Client: My target is a bacterial PTS EIIA type-2 domain-containing protein: MNVTDILNKKRIITEFKSTSKEDVLNEMIDALRENENVIDLEKVRQVVLEREKIMSTGIGNGFAIPHGKTDGVKEIVAVFAKLKEPIDFDSVDGKPVNMIFLMVGREDAVSDHIKMLSRISRIMNKEEIHNKLMQAETADEILEIFEQEEKNL

My starting design is an 88-residue minibinder: MESYEELKKEIKKKIKELPPESREEYERLLKVIEEVIKKHPEASKEEKAAFLRIMWLIALEGESLQDNLELADKVYQMLKNDDDSLFQ

Here is the predicted structure of the unmutated complex.
């Protein structure tokens, strides 16, 4: 399963109303409201926010991967955010975050969930790809960068 | 935060902020990660840091933290070989 199988341009957000960690996360979760694979958006919200409270998923280099598993989705769903202004995310390296990949998987699909988290983390650890995403201005550009990177995997 | 040692230090600080009942579980996870890395002295600094990041992200997503060593070995091999077939 590729990133572009679960991410489309409607799930890429470059404009936000708020600058707080929780409000940005809620805007990203709300973007899943009309996704055909979301059965219960409030279950999705609960698992993502509860996971993030235990330990920030901002694990360095301005990047975070908020995530969770729930029976509130039929299949894995994702949202990508690129923030024009970095926000405080309580990241382990103390630096603000400007790129967020939020993903929620089925409660019973643990292996698929781990594979996608690993794939995203490896892509975002590539300095060249991180820089390309930082420079991208549109959802189409962001999606193309993910498509090209996955072809090279 | 670029190095495995720096990331590990920051994670240890974050673990101390957890409720006591959760803290032991995450300390055990960190020890499992350290044990796998010790088995691979050939691992680059970048590979060690990537492995720590992945294991930390998936810590609560696994079926059982009691089986963390087997999962950690599978994740390490996936990263080293760029091969996720080990999760079958």
């Amino acid at each position: 399963m590729n990133v572009t199988d679960i991410l489309n341009k409607k799930r890429i957000i470059t404009e936000f109303k708020s600058t707080s960690k929780e409000d940005v996360l809620n805007e990203m979760i709300d973007a899943l409201r009309e996704n055909e694979n979301v059965i219960d958006l409030e279950k999705v919200r609960q698992v993502v926010l509860e996971r993030e409270k235990i330990m920030s998923t901002g694990i360095g280099n301005g990047f975070a991967i908020p995530h969770g598993k729930t029976d509130g989705v039929k299949e894995i769903v994702a949202v990508f955010a690129k923030l024009k202004e970095p926000i405080d995310f309580d990241s382990v390296d103390g630096k603000p975050v400007n790129m967020i990949f939020l993903m929620v998987g089925r409660e019973d699909a643990v292996s698929d969930h781990i594979k996608m988290l690993s794939r995203i983390s490896r892509i975002m650890n590539k300095e060249e790809i991180h820089n390309k995403l930082m420079q991208a201005e549109t959802a189409d550009e962001i999606l193309e960068i993910f498509e090209q990177e996955e072809k090279n995997l | 935060m670029e190095s495995y040692e720096e990331l590990k230090k920051e994670i240890k600080k974050k673990i101390k902020e957890l409720p006591p009942e959760s803290r032991e579980e995450y300390e055990r996870l960190l020890k499992v990660i350290e044990e796998v890395i010790k088995k691979h002295p050939e691992a680059s600094k970048e590979e060690k840091a990537a492995f720590l990041r992945i294991m930390w992200l998936i810590a609560l997503e696994g079926e059982s933290l009691q089986d963390n060593l087997e999962l950690a070995d599978k994740v390490y091999q996936m990263l080293k070989n760029d091969d996720d077939s080990l999760f079958q």

How does it sit on the target?

Consultant: Every structure and binding effect here comes from computation, not experiment. The binder's third helix supplies the central contacts. Its L57 lies against target T57, I65 and H67, its W56 against target M55, and its I54 and I58 along the target helix bearing I114, L117, S118 and S121. Around these, binder K14, E61 and D82 form salt bridges with target D90, K69 and R122, respectively. This is our first working design, and mutations always refer to the binder.

Client: D82G: good idea or bad idea for binding?

Consultant: Neither, really. Predicted binding holds steady. Glycine removes this loop's salt bridge and only grazes target R122 and L153, so the charge pair seems dispensable. The working design stays.

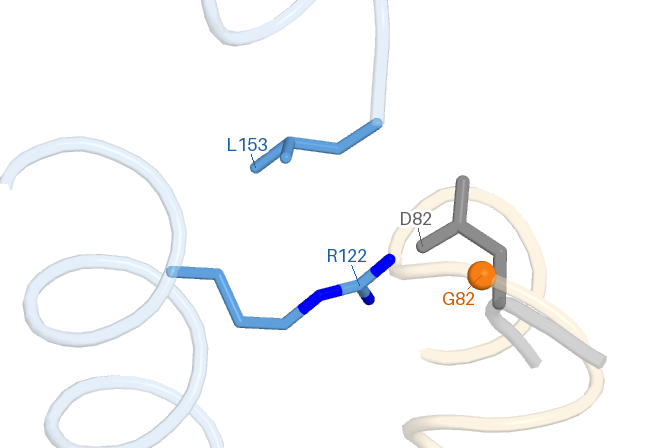
D82G beside target R122 and L153, with the old side chain gray, the new residue orange and target residues blue. Each close-up shows one of several predicted models, with close polar atoms joined by dashes; a bond that most other predictions lack is treated as absent in the text.

Client: What is the expected affinity change for L57A with E63K?

Consultant: None to speak of, so neither is kept. Alanine gives up leucine's packing against target T57, I65 and H67 but retains the backbone hydrogen bond to H67. Binder loop position 63 has no lasting contact either way. Binder R53 gains a hydrogen bond to the backbone of target I59, which may compensate.

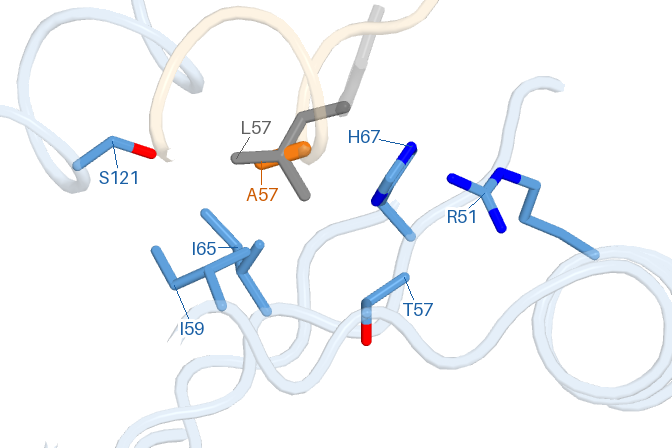
L57A among target T57, I59, I65 and H67.

Client: Would you label E61W a gain, a loss or neutral?

Consultant: Neutral, by prediction. This loop residue trades its salt bridge for packing against target K69, V110, H113 and I114, while binder I58 loses target L117. The new surface plausibly just offsets the losses, and the working design is unchanged.

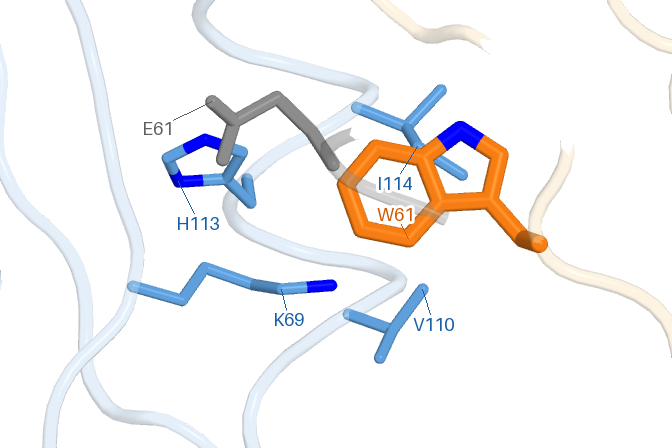
E61W near target K69, V110, H113 and I114, with the old binder laid onto the new pose.

Client: Would S22F with I54F make a stronger or a weaker candidate?

Consultant: Stronger, the predictions suggest, and both enter the working design. In helix 2, F22 reaches target I54, where serine had no steady contact, though binder Y26 lets go of that residue. In helix 3, F54 keeps target S118 and S121 and adds I114 and L117. Both rings probably bury more nonpolar surface, but their contributions can't be separated.

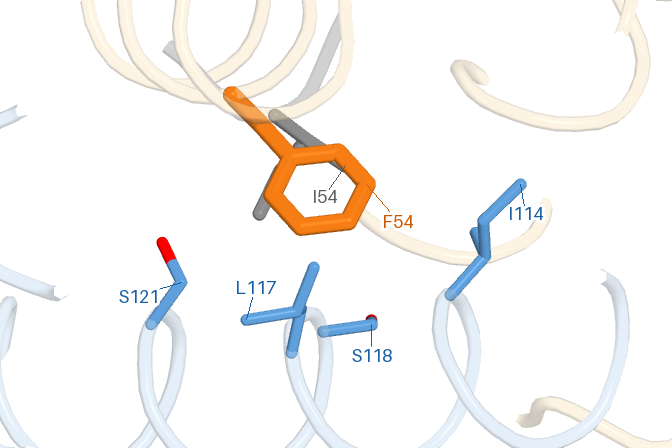
I54F against target I114, L117, S118 and S121.

Client: What happens to affinity when L57E and L71E are introduced?

Consultant: Predicted affinity falls sharply, so both are dropped. Binder L57 has backbone hydrogen bonds to target R51 and H67 and nestles among T57, I59, I65 and L117. Glutamate merely brushes target R51 and I59. A charge is probably costly in that largely nonpolar patch. L71E, in helix 4, has no steady target contact but could disturb the binder's fold.

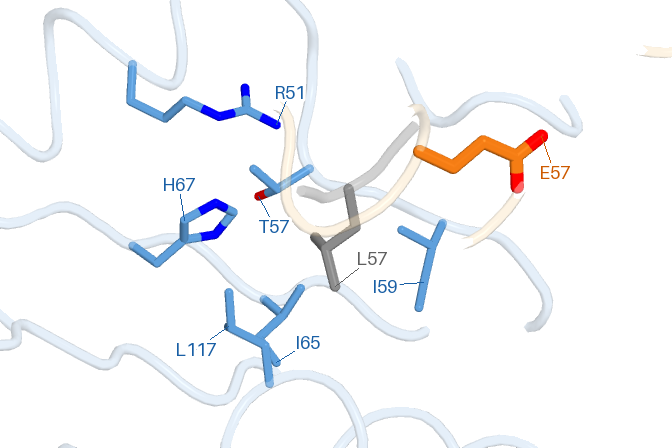
L57E with target R51, T57, I59, I65, H67 and L117.

Client: Can I order W56I without worrying about losing binding?

Consultant: Binding is predicted to improve, and W56I joins the working design. The helix 3 tryptophan rests on target M55, whereas isoleucine only skims R51, M55 and V92. Binder L18 and L57 also lose some packing, so the contacts don't explain the gain.

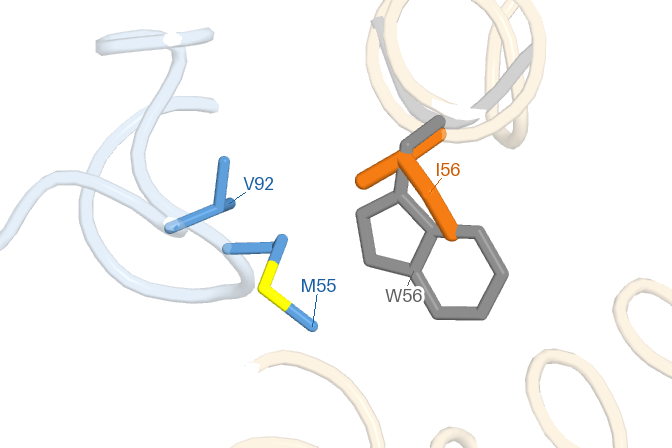
W56I beside target M55 and V92.

Client: Is L57I a good or a bad idea?

Consultant: Neither; modelled binding is about the same, and leucine stays. Isoleucine preserves the backbone hydrogen bonds to target R51 and H67 and the packing with I59 and I65, but no longer leans on T57 or H67. The exact nonpolar shape seems to matter little here.

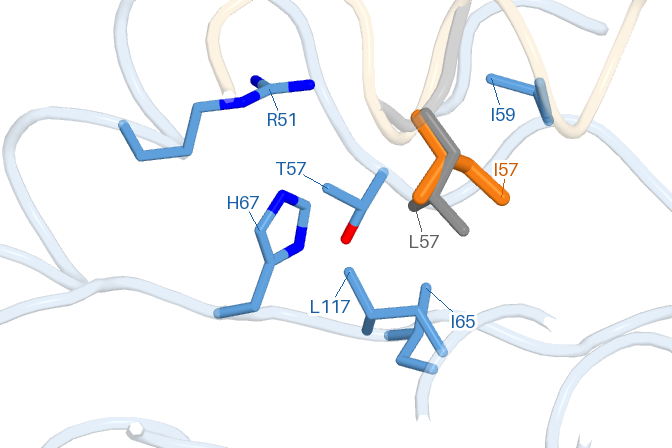
L57I among target R51, T57, I59, I65 and H67.

Client: What change should I expect from V32I with E61I?

Consultant: Essentially none in predicted affinity, so neither carries forward. Binder position 32, in helix 2, has no steady target contact. Isoleucine at 61 loses the salt bridge to target K69 and hydrogen bonds to H67 and H113. It keeps the backbone bond to K69 and lies against K69, V110, H113 and I114, apparently an even trade.

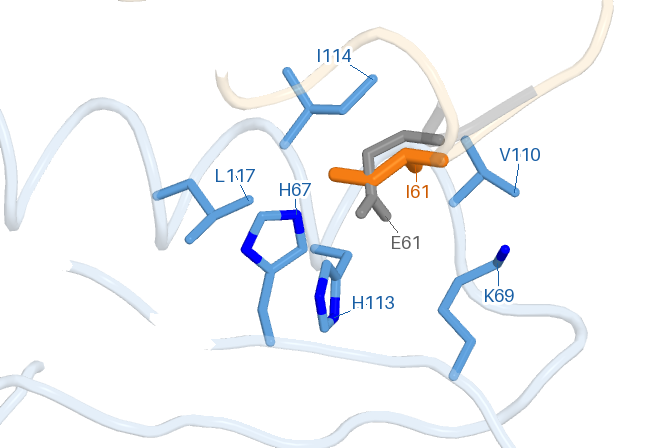
E61I near target H67, K69, V110, H113 and I114.

Client: Gain, loss or neutral for E10K with D82G?

Consultant: A predicted gain, and both join the working design. In helix 1, E10 hardly reaches target V92, while lysine lies against target D93 and hydrogen-bonds to its backbone. G82 again gives up the salt bridge to target R122. Since D82G alone is neutral in the starting design, E10K is the likelier cause, perhaps because a positive charge suits that acidic loop.

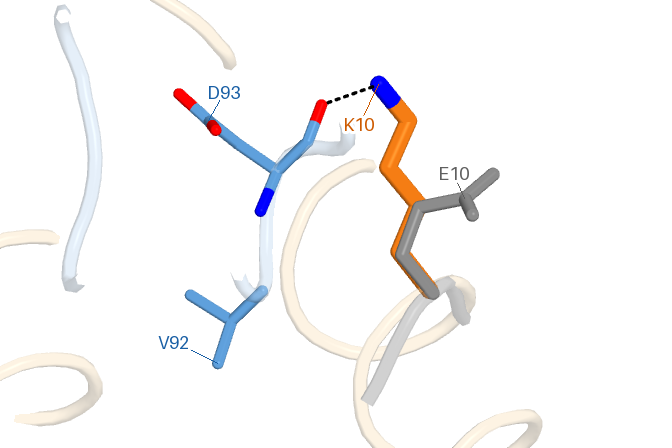
E10K beside target V92 and D93.

Client: Is a candidate with E63M and K80D stronger or weaker?

Consultant: Weaker, by prediction, so it is set aside. Methionine touches target V110 and I114 just as glutamate does, and position 80 in helix 4 only grazes target R122 either way. Binder L7 loses target V92, but the contacts offer no clear explanation.

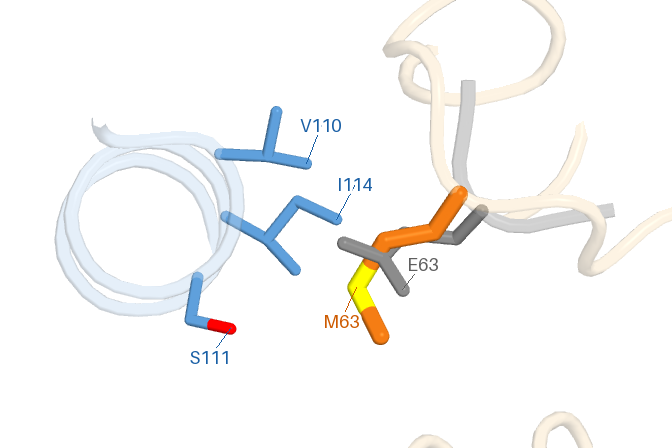
E63M near target V110, S111 and I114.

Client: What do L7F and E61W together do to affinity?

Consultant: Computed affinity falls, and neither is kept. In helix 1, F7 holds target V92 but loses D93. W61 exchanges the salt bridge with target K69 for packing against H67, G68, V110, H113 and L117, while nearby binder L60 and E63 lose contacts. E61W alone is neutral in the starting design, so the cause may be F7, or tryptophan fitting this version less well.

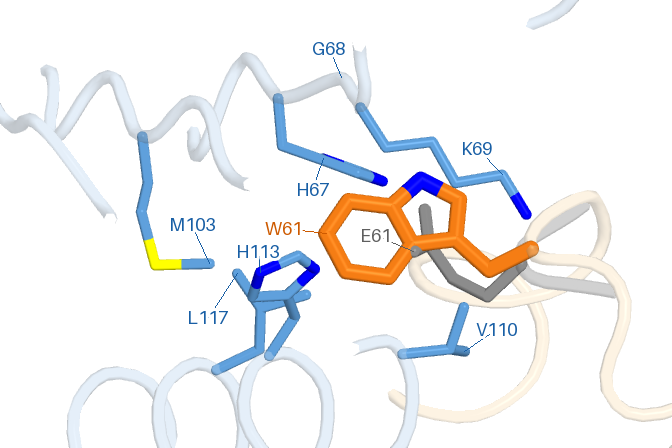
E61W among target H67, G68, K69, V110, H113 and L117.

Client: Could I order F54W with L79S and keep binding?

Consultant: No, predicted binding drops steeply, so the working design stands. W54 keeps target L117, S118 and S121 but loses I114. In helix 4, S79 loses the backbone hydrogen bond to target R122, and neighbouring binder M78 leaves target S118. An oversized ring or a loosened helix 4 could each be responsible.

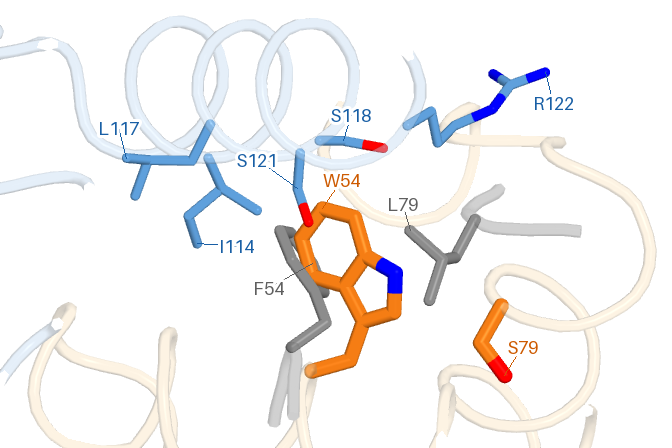
F54W and L79S with target I114, L117, S118, S121 and R122.

Client: F54L with G82W: good idea or bad?

Consultant: Bad, as modelled; binding drops and both are discarded. Leucine retains only target S118, giving up I114, L117 and S121. W82 adds packing against target R119, R122 and L153. Those peripheral contacts may fail to replace the central ring, though neither mutation is tested alone.

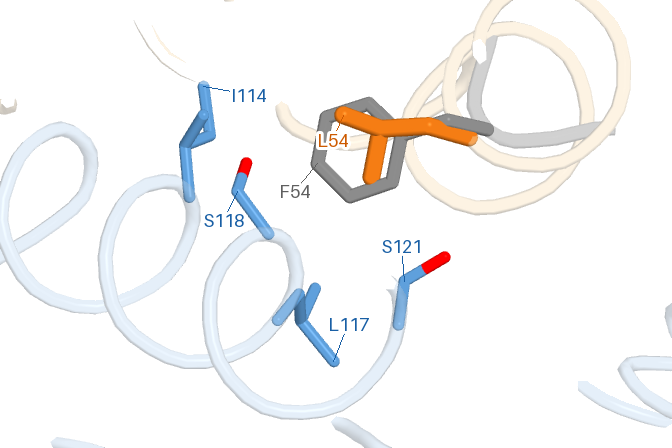
F54L against target I114, L117, S118 and S121.

Client: How is affinity expected to change with L7A and E61D?

Consultant: Hardly at all, so neither is adopted. Alanine loses contact with target V92 and D93, suggesting that leucine's packing there is dispensable. The shorter aspartate leaves target I114 but maintains the hydrogen bond to H67 and the salt bridge with K69.

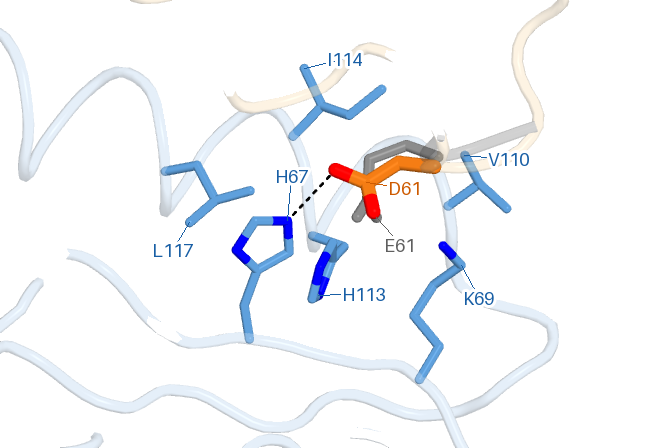
E61D near target H67, K69 and I114.

Client: How would you label I56L with D84E?

Consultant: Neutral in the predictions, and the working design stays. L56 makes a backbone hydrogen bond to target R51. In the binder's closing loop, the longer E84 keeps target K115 and adds a salt bridge with R119. Such a pair may gain little over being surrounded by water.

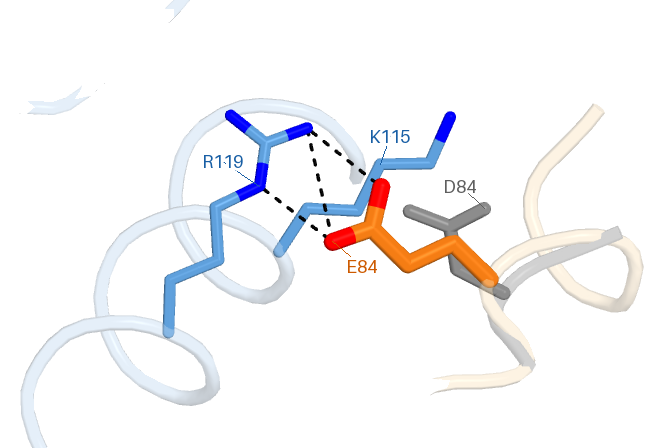
D84E beside target K115 and R119.

Client: Which design is best overall?

Consultant: The one carrying E10K, S22F, I54F, W56I and D82G. Its predicted binding is far better than the start's, and its interface is modelled with confidence. Its sequence is: MESYEELKKKIKKKIKELPPEFREEYERLLKVIEEVIKKHPEASKEEKAAFLRFMILIALEGESLQDNLELADKVYQMLKNGDDSLFQ

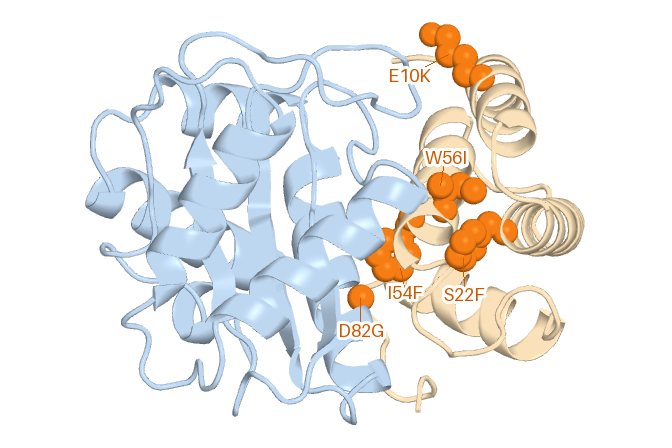
The whole final complex, with the target pale blue, the binder pale orange and side chains that differ from the start as orange spheres.

Client: So what does this target want from a binder?

Consultant: The predictions favor a nonpolar centre on helix 3. That means phenylalanine at binder position 54 across target I114, L117, S118 and S121, accompanied by F22 from helix 2 on target I54. Binder position 57 suits an aliphatic residue with its backbone bonded to target H67: leucine, isoleucine and alanine all serve. At binder 56, isoleucine is preferred to tryptophan, and leucine does about as well.

Around that centre, they favor binder lysines at 10 and 14, facing target D93 and D90. Binder 61 accepts acidic or nonpolar side chains, though tryptophan is doubtful, and salt bridges from binder 82 or 84 seem to add little.

They argue most strongly against L57E with L71E and F54W with L79S, and also against F54L with G82W, E63M with K80D, and L7F with E61W. Those warnings apply to pairs, but the cautious reading is to keep charge out of position 57 and keep phenylalanine at 54.